Sequence Changes in a Nanobody Against the Transcriptional Regulator HspR

The target was HspR, a heat shock regulator of the MerR family from Micrococcales.

Target sequence, possibly one domain of the protein: MDADTPVFAIAAAAKLSGLHPQTLRQYDRIGLVVPGRTPGGSRRYSHRNIEQLREVAQLSSEGVSLPAIARLLDLEDENRMLRDRVIALESALRAERENRPGVRVFAAGAAGVVPMPTGRRIRRSTELVLWSPRSGA

Starting nanobody, numbered sequentially along the chain as shown: EVQLVESGGGVVQPGGSLRLSCAASGSIFSLYSMAWYRQAPGKQRELVALILTDGTKASADSVKGRFTISRVNAKDTVYLQMNSLRPEDTALYYCYMLRLRGLSESHYWGQGTLVTVSS

Predicted complex (target, then binder):
């Protein structure tokens, strides 16, 4: 989310990624790492873009072709979008359940009927932290 | 559970200094890039500084020359040295860490530490 905010001009992004600015332009043109733009058309790279540039450089140095790297980045983008949608849907479901009027589950027992709250314990994570084989962690 | 805990915020006069710390736990800290963000009342959260796993770093133009990010991997801690503080630096400061490797992204936010610069 905030890591997607475009901040760095191409010179700073080149320094941070260890790549030449012309390589950054090439990666933009082929759709491999696409930065945001200012209203004046200047490229602006986000924190996530810097990490993408570094990952591309690492994979390229290991002999992975640029088309293969592009596919990997596309899959990660789709995965992130799907995770965000799941979080949004879980939040919407929780809100719908909390907006249901006064539905309380009563447990019957030897001491009689007791009200149980309809509220639910909410487990919220901004990310499901998953180990990945490529991360080494 | 991964946790980021910021500390070092407080009230300081213009021109003063503060050092923020962010201690990480529950992860392999050295594998993450680290950043400080801030959010002033009524404004969007903005990047202040970032430091990569190899120590390469950058600051936003608004704080360049005044704020310095650093990290000590042996302590799982990132720091923000803030010098020459101005009233416009008043904000809630958040620690953030990010890793992207292959098909996997991991990121975490701290709870924030308040910095108030007032005369």
């Amino acid at each position: 989310m905030d890591a997607d905010t475009p901040v760095f001009a191409i010179a700073a992004a080149a320094k941070l990624s260890g790549l030449h600015p012309q390589t950054l332009r090439q990666y933009d043109r082929i759709g491999l790492v696409v930065p945001g733009r200012t209203p004046g058309g200047s490229r602006r790279y986000s924190h996530r873009n810097i990490e993408q540039l570094r990952e591309v450089a690492q994979l390229s140095s290991e002999g992975v072709s640029l088309p293969a790297i592009a596919r990997l980045l596309d899959l990660e983008d789709e995965n992130r979008m799907l995770r965000d949608r799941v979080i949004a849907l879980e939040s919407a479901l929780r809100a719908e359940r909390e907006n249901r009027p006064g539905v309380r589950v009563f447990a019957a027992g030897a001491a009689g009927v007791v009200p149980m709250p309809t509220g639910r314990r909410i487990r919220r994570s901004t990310e499901l932290v998953l180990w990945s084989p490529r991360s080494g962690a | 559970e991964v946790q980021l805990v910021e500390s070092g915020g407080g009230v300081v006069q213009p021109g003063g200094s503060l050092r923020l710390s962010c201690a990480a736990s529950g992860s392999i800290f050295s594998l993450y890039s680290m950043a400080w963000y801030r959010q002033a009342p009524g404004k969007q959260r903005e990047l202040v500084a970032l430091i990569l796993t190899d120590g390469t770093k950058a600051s936003a133009d608004s704080v360049k020359g005044r704020f310095t990010i650093s990290r000590v991997n042996a302590k799982d801690t990132v720091y923000l040295q803030m010098n020459s503080l101005r009233p416009e630096d008043t904000a809630l400061y958040y620690c953030y860490m990010l890793r992207l490797r292959g098909l996997s992204e991991s990121h975490y936010w701290g709870q924030g530490t308040l910095v108030t610069v007032s005369s």

Everything said here about structure and binding was computed, and none of it was measured in a laboratory.

The first mutant carried one edit in CDR3, S106->N, and was a far poorer predicted binder than the starting design. S106 had no steady contact with the target, and with N106 the model no longer settled on a believable way of binding. The contacts do not explain so large a loss. The starting design was kept.

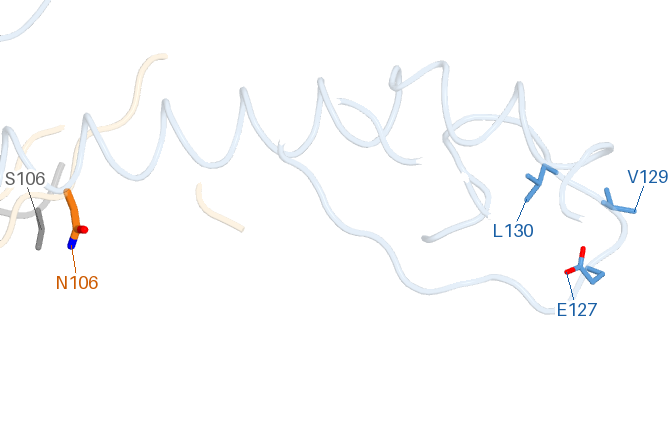
Close-up of S106->N near target residues E127, V129 and L130, with the old side chain in gray, the new one in orange and the target in blue. These views use one predicted model apiece and draw its polar contacts as dashes; the description keeps to bonds found in a majority of the models.

The next mutant joined L103->T + Y108->F, both in CDR3, and was predicted to bind far more weakly than the starting design. L103 had rested against the target's L72, while Y108 had no steady contact. No reliable pose remained. Threonine is smaller and more polar than leucine, so a weaker greasy contact may have contributed, but the two edits were not separated. The starting design stayed in place.

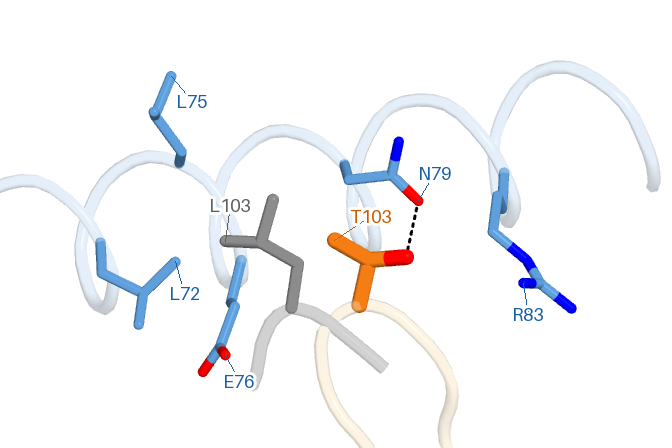
Close-up of L103->T with target residues L72, L75, E76, N79 and R83.

A35->I + L52->N changed CDR1 and CDR2 together, and the modelled interface deteriorated severely. A35 had come only marginally near the target's H47, whereas L52 had packed against L16, I50 and R54. The model could not place the mutant with confidence. Polar asparagine was probably a poor substitute for leucine beside L16 and I50, though A35->I may have shared the blame. The starting design remained the best design so far.

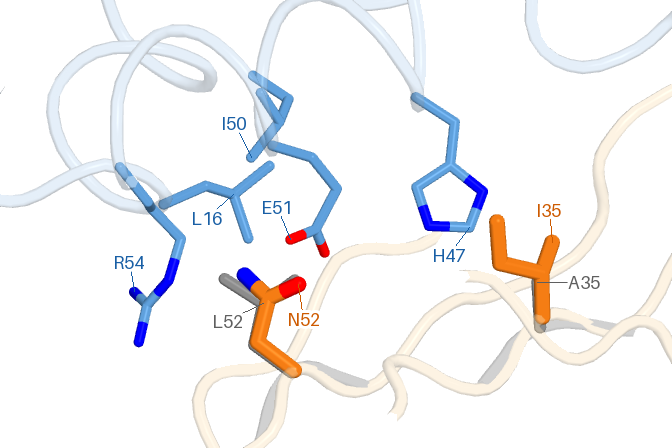
Close-up of L52->N and A35->I, laid onto the earlier design's pose, with target residues L16, H47, I50, E51 and R54.

T56->V in CDR2 + S104->D in CDR3 gave a better predicted binder, which became the best design so far. V56 kept the contact that T56 had made with the target's L16. S104 had only grazed E76, but D104 formed a salt bridge with R83. The pose also shifted: the backbones of K57 and L103 gained hydrogen bonds to K15 and R83, while L98 lost its packing on E51, L100 its packing on Q52 and G102 its backbone hydrogen bond to E55. The new pairing of opposite charges may have helped, but neither edit can be given the credit alone.

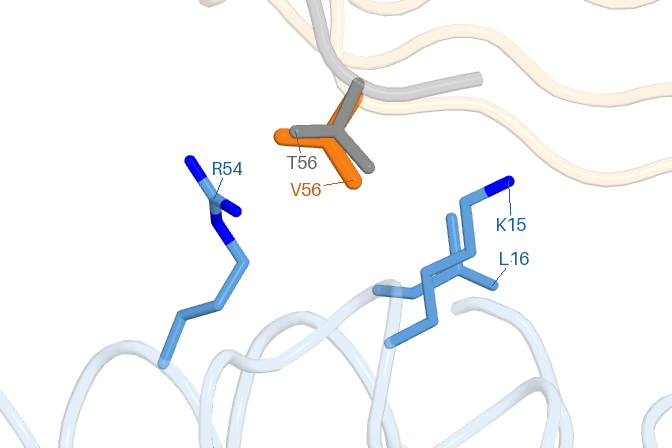
Close-up of T56->V with target residues K15, L16 and R54.

V56->R was then tried alone, and predicted affinity was about the same as that of the best design so far. R56 still packed on the target's L16, although it brought a positive charge near R54. The backbone hydrogen bonds from K57 to K15 and from L103 to R83 disappeared. The retained contact with L16 may have offset these changes. The design with V56 was kept.

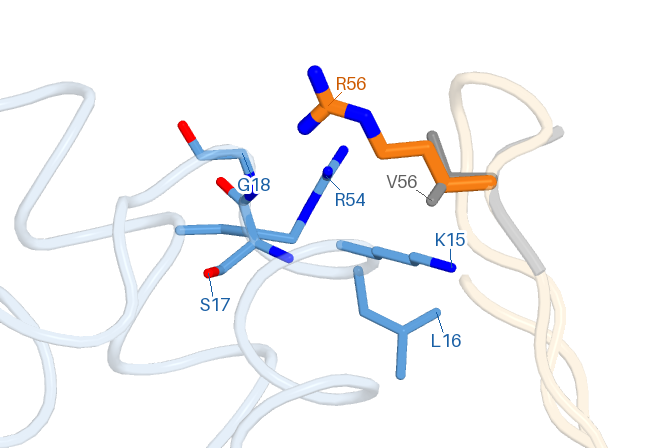
Close-up of V56->R with target residues K15, L16, S17, G18 and R54.

A58->G + D104->S touched CDR2 and CDR3, and this mutant was predicted to bind more weakly than the best design so far. A58 had packed on the target's F8 and L16, which G58 scarcely reached. S104 lost the salt bridge to R83. The backbone bonds of K57 and L103 went too, although L98 regained E51, L100 regained Q52 and G102 regained its backbone bond to E55. Losing the charge pair with R83 offers a plausible reason, but the smaller residue at 58 could have mattered as well. The edits were not kept.

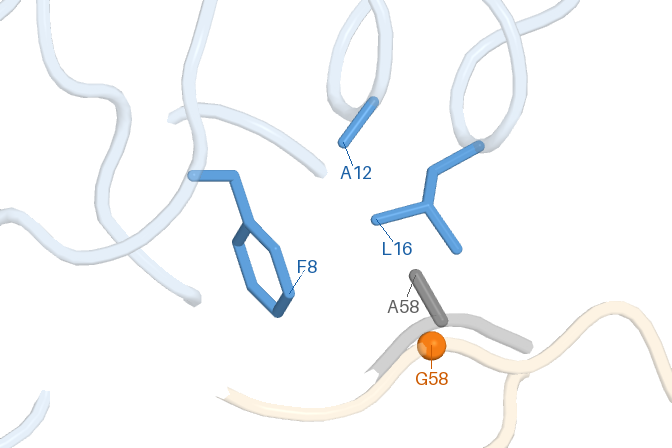
Close-up of A58->G with target residues F8, A12 and L16.

K57->P + H107->R, in CDR2 and CDR3, made a far poorer predicted binder. K57 had held the target's K15 through a backbone hydrogen bond, while P57 only skimmed L16. H107 had packed on M1, and R107 instead sat near R48, another positive charge. That repulsion may have contributed. The lost K57 bond seems insufficient on its own, because V56->R had lost it at little predicted cost. The best design so far was unchanged.

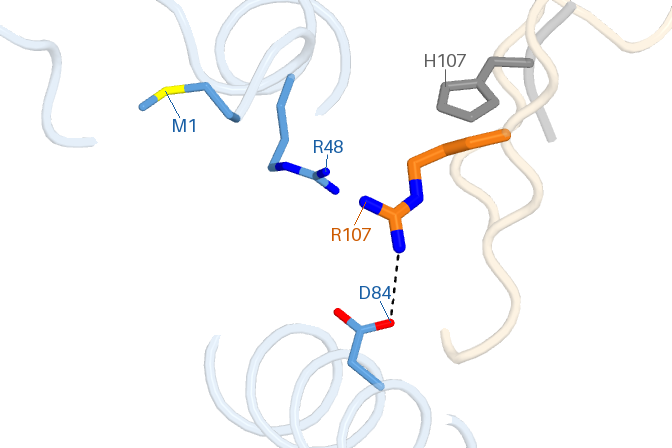
Close-up of H107->R with target residues M1, R48 and D84.

S33->Y in CDR1 + L100->N in CDR3 was predicted to diminish binding greatly. S33 had hydrogen-bonded to the target's E51, and L100 had packed on the same residue. Neither replacement appeared in a trustworthy pose. Tyrosine is much bulkier than serine and may not have fitted, but the pair leaves the cause open. Both original residues were retained.

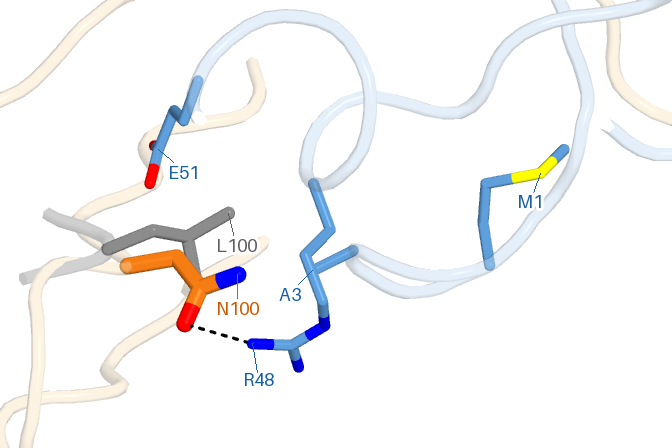
Close-up of L100->N with target residues M1, A3, R48 and E51.

L52->V, a single edit in CDR2, was predicted to boost binding, and the mutant became the best design so far. L52 had packed on the target's L16, I50 and R54, and V52 kept only R54. The binder's L50 now packed on L16 and I50, and T53 gained a hydrogen bond to R54, while the backbone bond from L103 to R83 was lost. The smaller valine may have made room for its neighbor L50 to take over the greasy contacts.

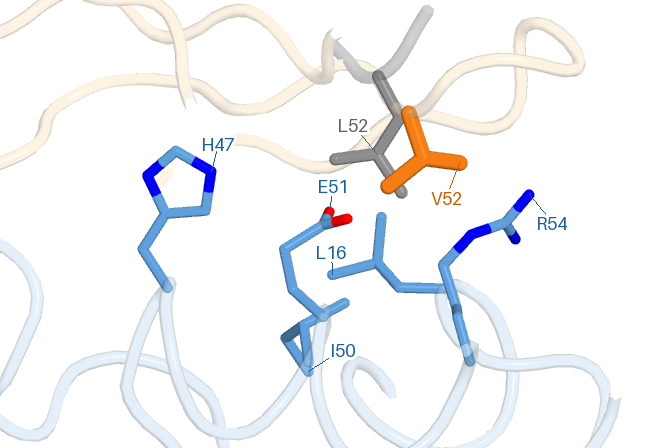
Close-up of L52->V with target residues L16, H47, I50, E51 and R54.

S33->Y + L50->I paired CDR1 with CDR2, and the modelled interface deteriorated. Y33 kept a hydrogen bond to the target's E51 and added one to R54, but lost H47. The binder's new I50 still packed on F8 and L16, but no longer on the target's H47 and I50. In a shifted pose, Y37 and R45 let go of D2, including R45's salt bridge, while Y37 hydrogen-bonded to H47 and L100 packed on A3 and H47. The lost opposite-charge contact with D2 may explain part of the decline. The best design so far stood.

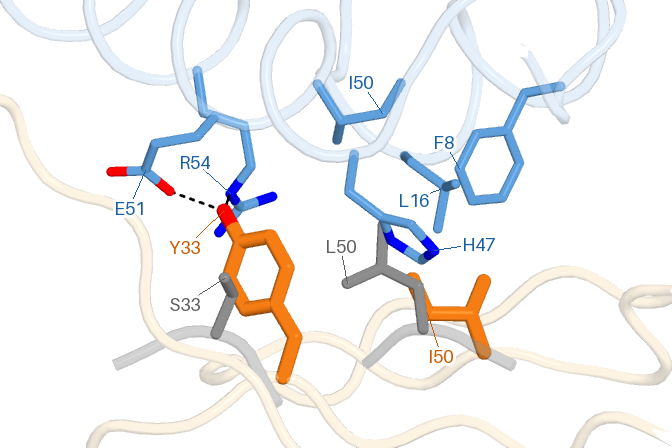
Close-up of L50->I and S33->Y with target residues F8, L16, H47, I50, E51 and R54.

V52->Y + R101->Y, in CDR2 and CDR3, was a far poorer predicted binder. V52 had packed on the target's R54, and R101 had no steady contact. The mutant gave no dependable pose. Tyrosine's bulk at 52 may have been too much for a place where a smaller side chain had done well, but this pair alone could not show it. Neither edit was kept.

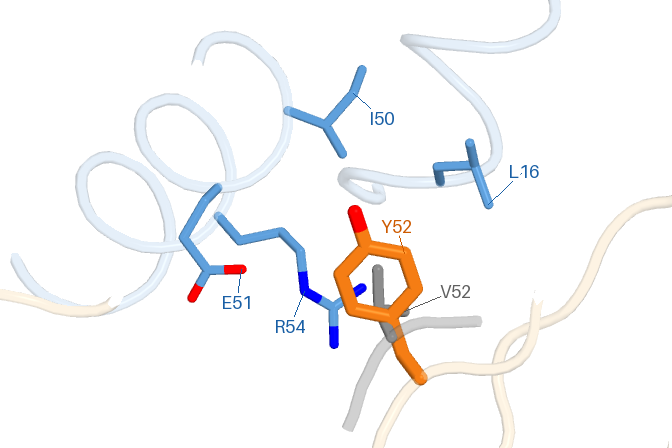
Close-up of V52->Y with target residues L16, I50, E51 and R54.

R101->Y alone left predicted affinity about the same as in the best design so far. Y101 made only a fleeting approach to the target's E76. E105 gained a backbone hydrogen bond to R83, while R45 lost its packing on D2 and L50 its packing on L16. Since this edit was tolerated, the previous failure probably came from V52->Y, or from the two acting together. R101 was retained.

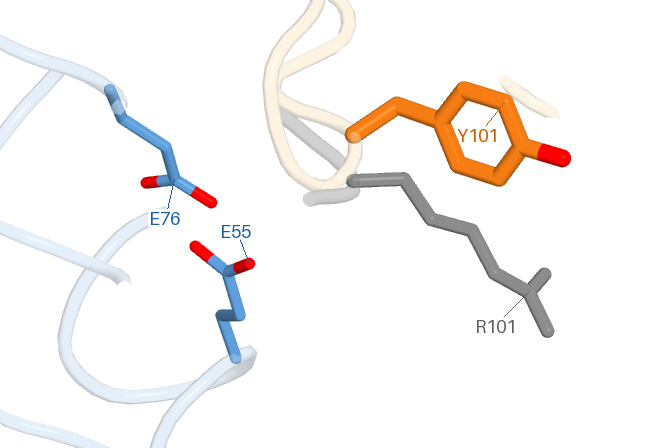
Close-up of R101->Y with target residues E55 and E76.

S33->T in CDR1 + L103->F in CDR3 gave a poorer predicted binder. T33 kept the hydrogen bond to the target's E51 but lost the one to H47. L103 had packed on L75 and E76; F103 packed on E76 and N79 and gained a backbone hydrogen bond to R83. Elsewhere, Y37 and R45 lost their packing on D2 and L47 lost V7, while Y37 bonded to H47 and L100 packed on A3 and H47. Phenylalanine's larger ring may have disturbed the fit, but S33->T was not tested apart from it. The earlier design was kept.

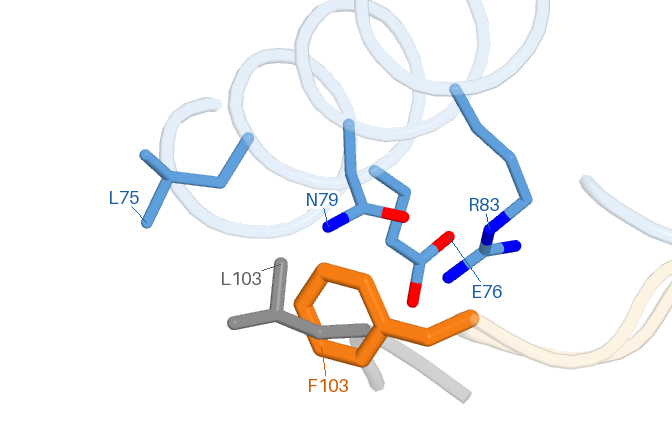
Close-up of L103->F with target residues L75, E76, N79 and R83.

K57->H, a single CDR2 edit, made little difference to predicted affinity. H57 kept the backbone hydrogen bond to the target's K15, which is a likely reason the swap was tolerated, though L50 lost its packing on L16. The best design so far still had K57.

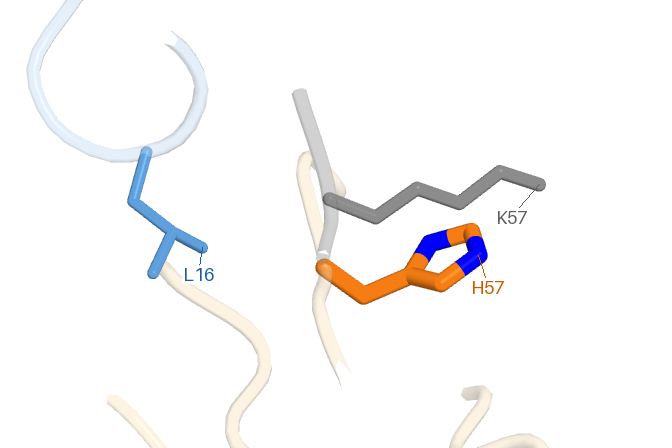
Close-up of K57->H with target residue L16.

G102->A in CDR3 also left predicted binding about level. G102 had been only loosely near the target's E55, L72 and E76, whereas A102 formed backbone hydrogen bonds to E55 and E76. The contacts do not show why these additions brought no predicted gain. G102 was kept.

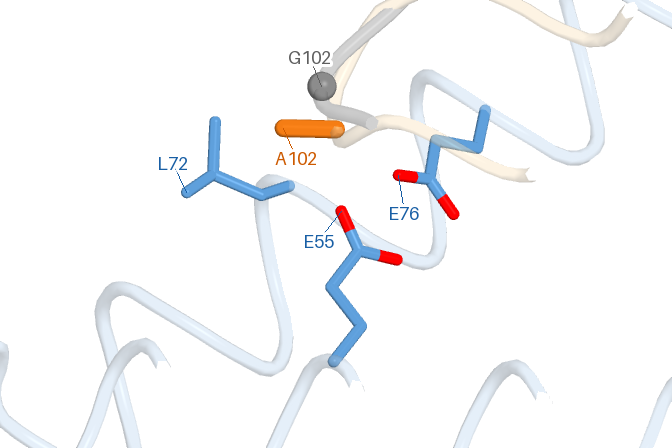
Close-up of G102->A with target residues E55, L72 and E76.

R101->G + G102->N changed two adjacent CDR3 residues, and the mutant was predicted to bind more tightly than the best design so far, whose place it took. R101 had no steady contact, but G101 formed a backbone hydrogen bond to the target's E76. N102 stayed only marginally near E55. L100 gained packing on E76, and the backbone of L103 gained a hydrogen bond to N79. Small, flexible glycine may have let the loop settle closer, but the pair was never split, so the gain belongs to both edits together.

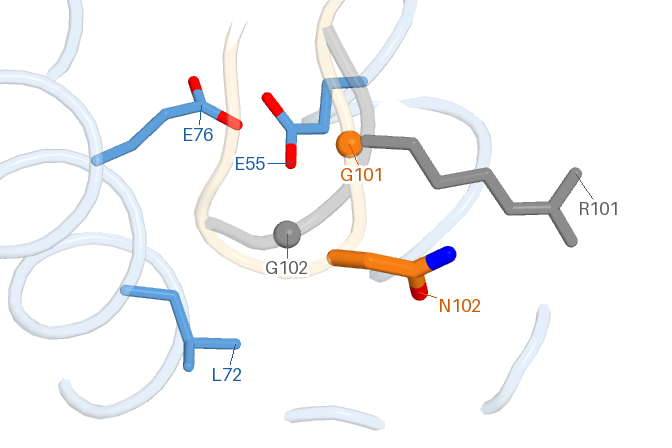
Close-up of G102->N and R101->G with target residues E55, L72 and E76.

That mutant was the overall best, and its predicted binding was far better than the starting design's. It combined L52->V, T56->V, R101->G, G102->N and S104->D.

Final sequence: EVQLVESGGGVVQPGGSLRLSCAASGSIFSLYSMAWYRQAPGKQRELVALIVTDGVKASADSVKGRFTISRVNAKDTVYLQMNSLRPEDTALYYCYMLRLGNLDESHYWGQGTLVTVSS

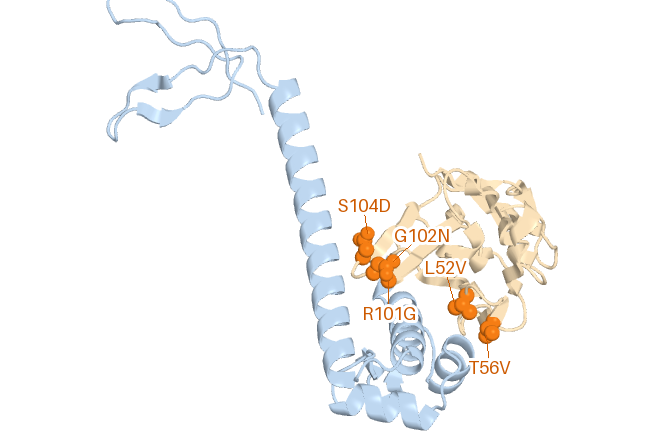
The whole final complex, with the target in pale blue, the binder in pale orange and the side chains that differ from the start as orange spheres.

Taken together, the predictions favored a binder that met this target with greasy side chains ringed by acids. L47, L50, L98, L100 and L103 covered a surface that included the target's F8, L16, H47, I50, L72 and L75. Position 52 favored a small greasy residue: valine did better than leucine, while asparagine and tyrosine appeared only in failed pairs. Leucine looked safest at 103, since threonine and phenylalanine both came in poorer pairs. Acids suited the target's arginines: D54 faced R54, D104 faced R83, and E105 faced R48 and R80, although only position 104 was varied, always alongside another edit. R45 paired with D2, with Y37 and W109 packed nearby. Serine at 33 bonded to H47 and E51, and every pair that replaced it fared worse. Position 56 accepted valine or arginine, and 57 accepted lysine or histidine, but proline there belonged to a failed pair. Alanine at 58 was the safer choice over glycine, with the same doubt. At 101 and 102, glycine followed by asparagine was favored as a pair. The clearest single edit to avoid was S106->N, even though S106 had no steady contact with the target.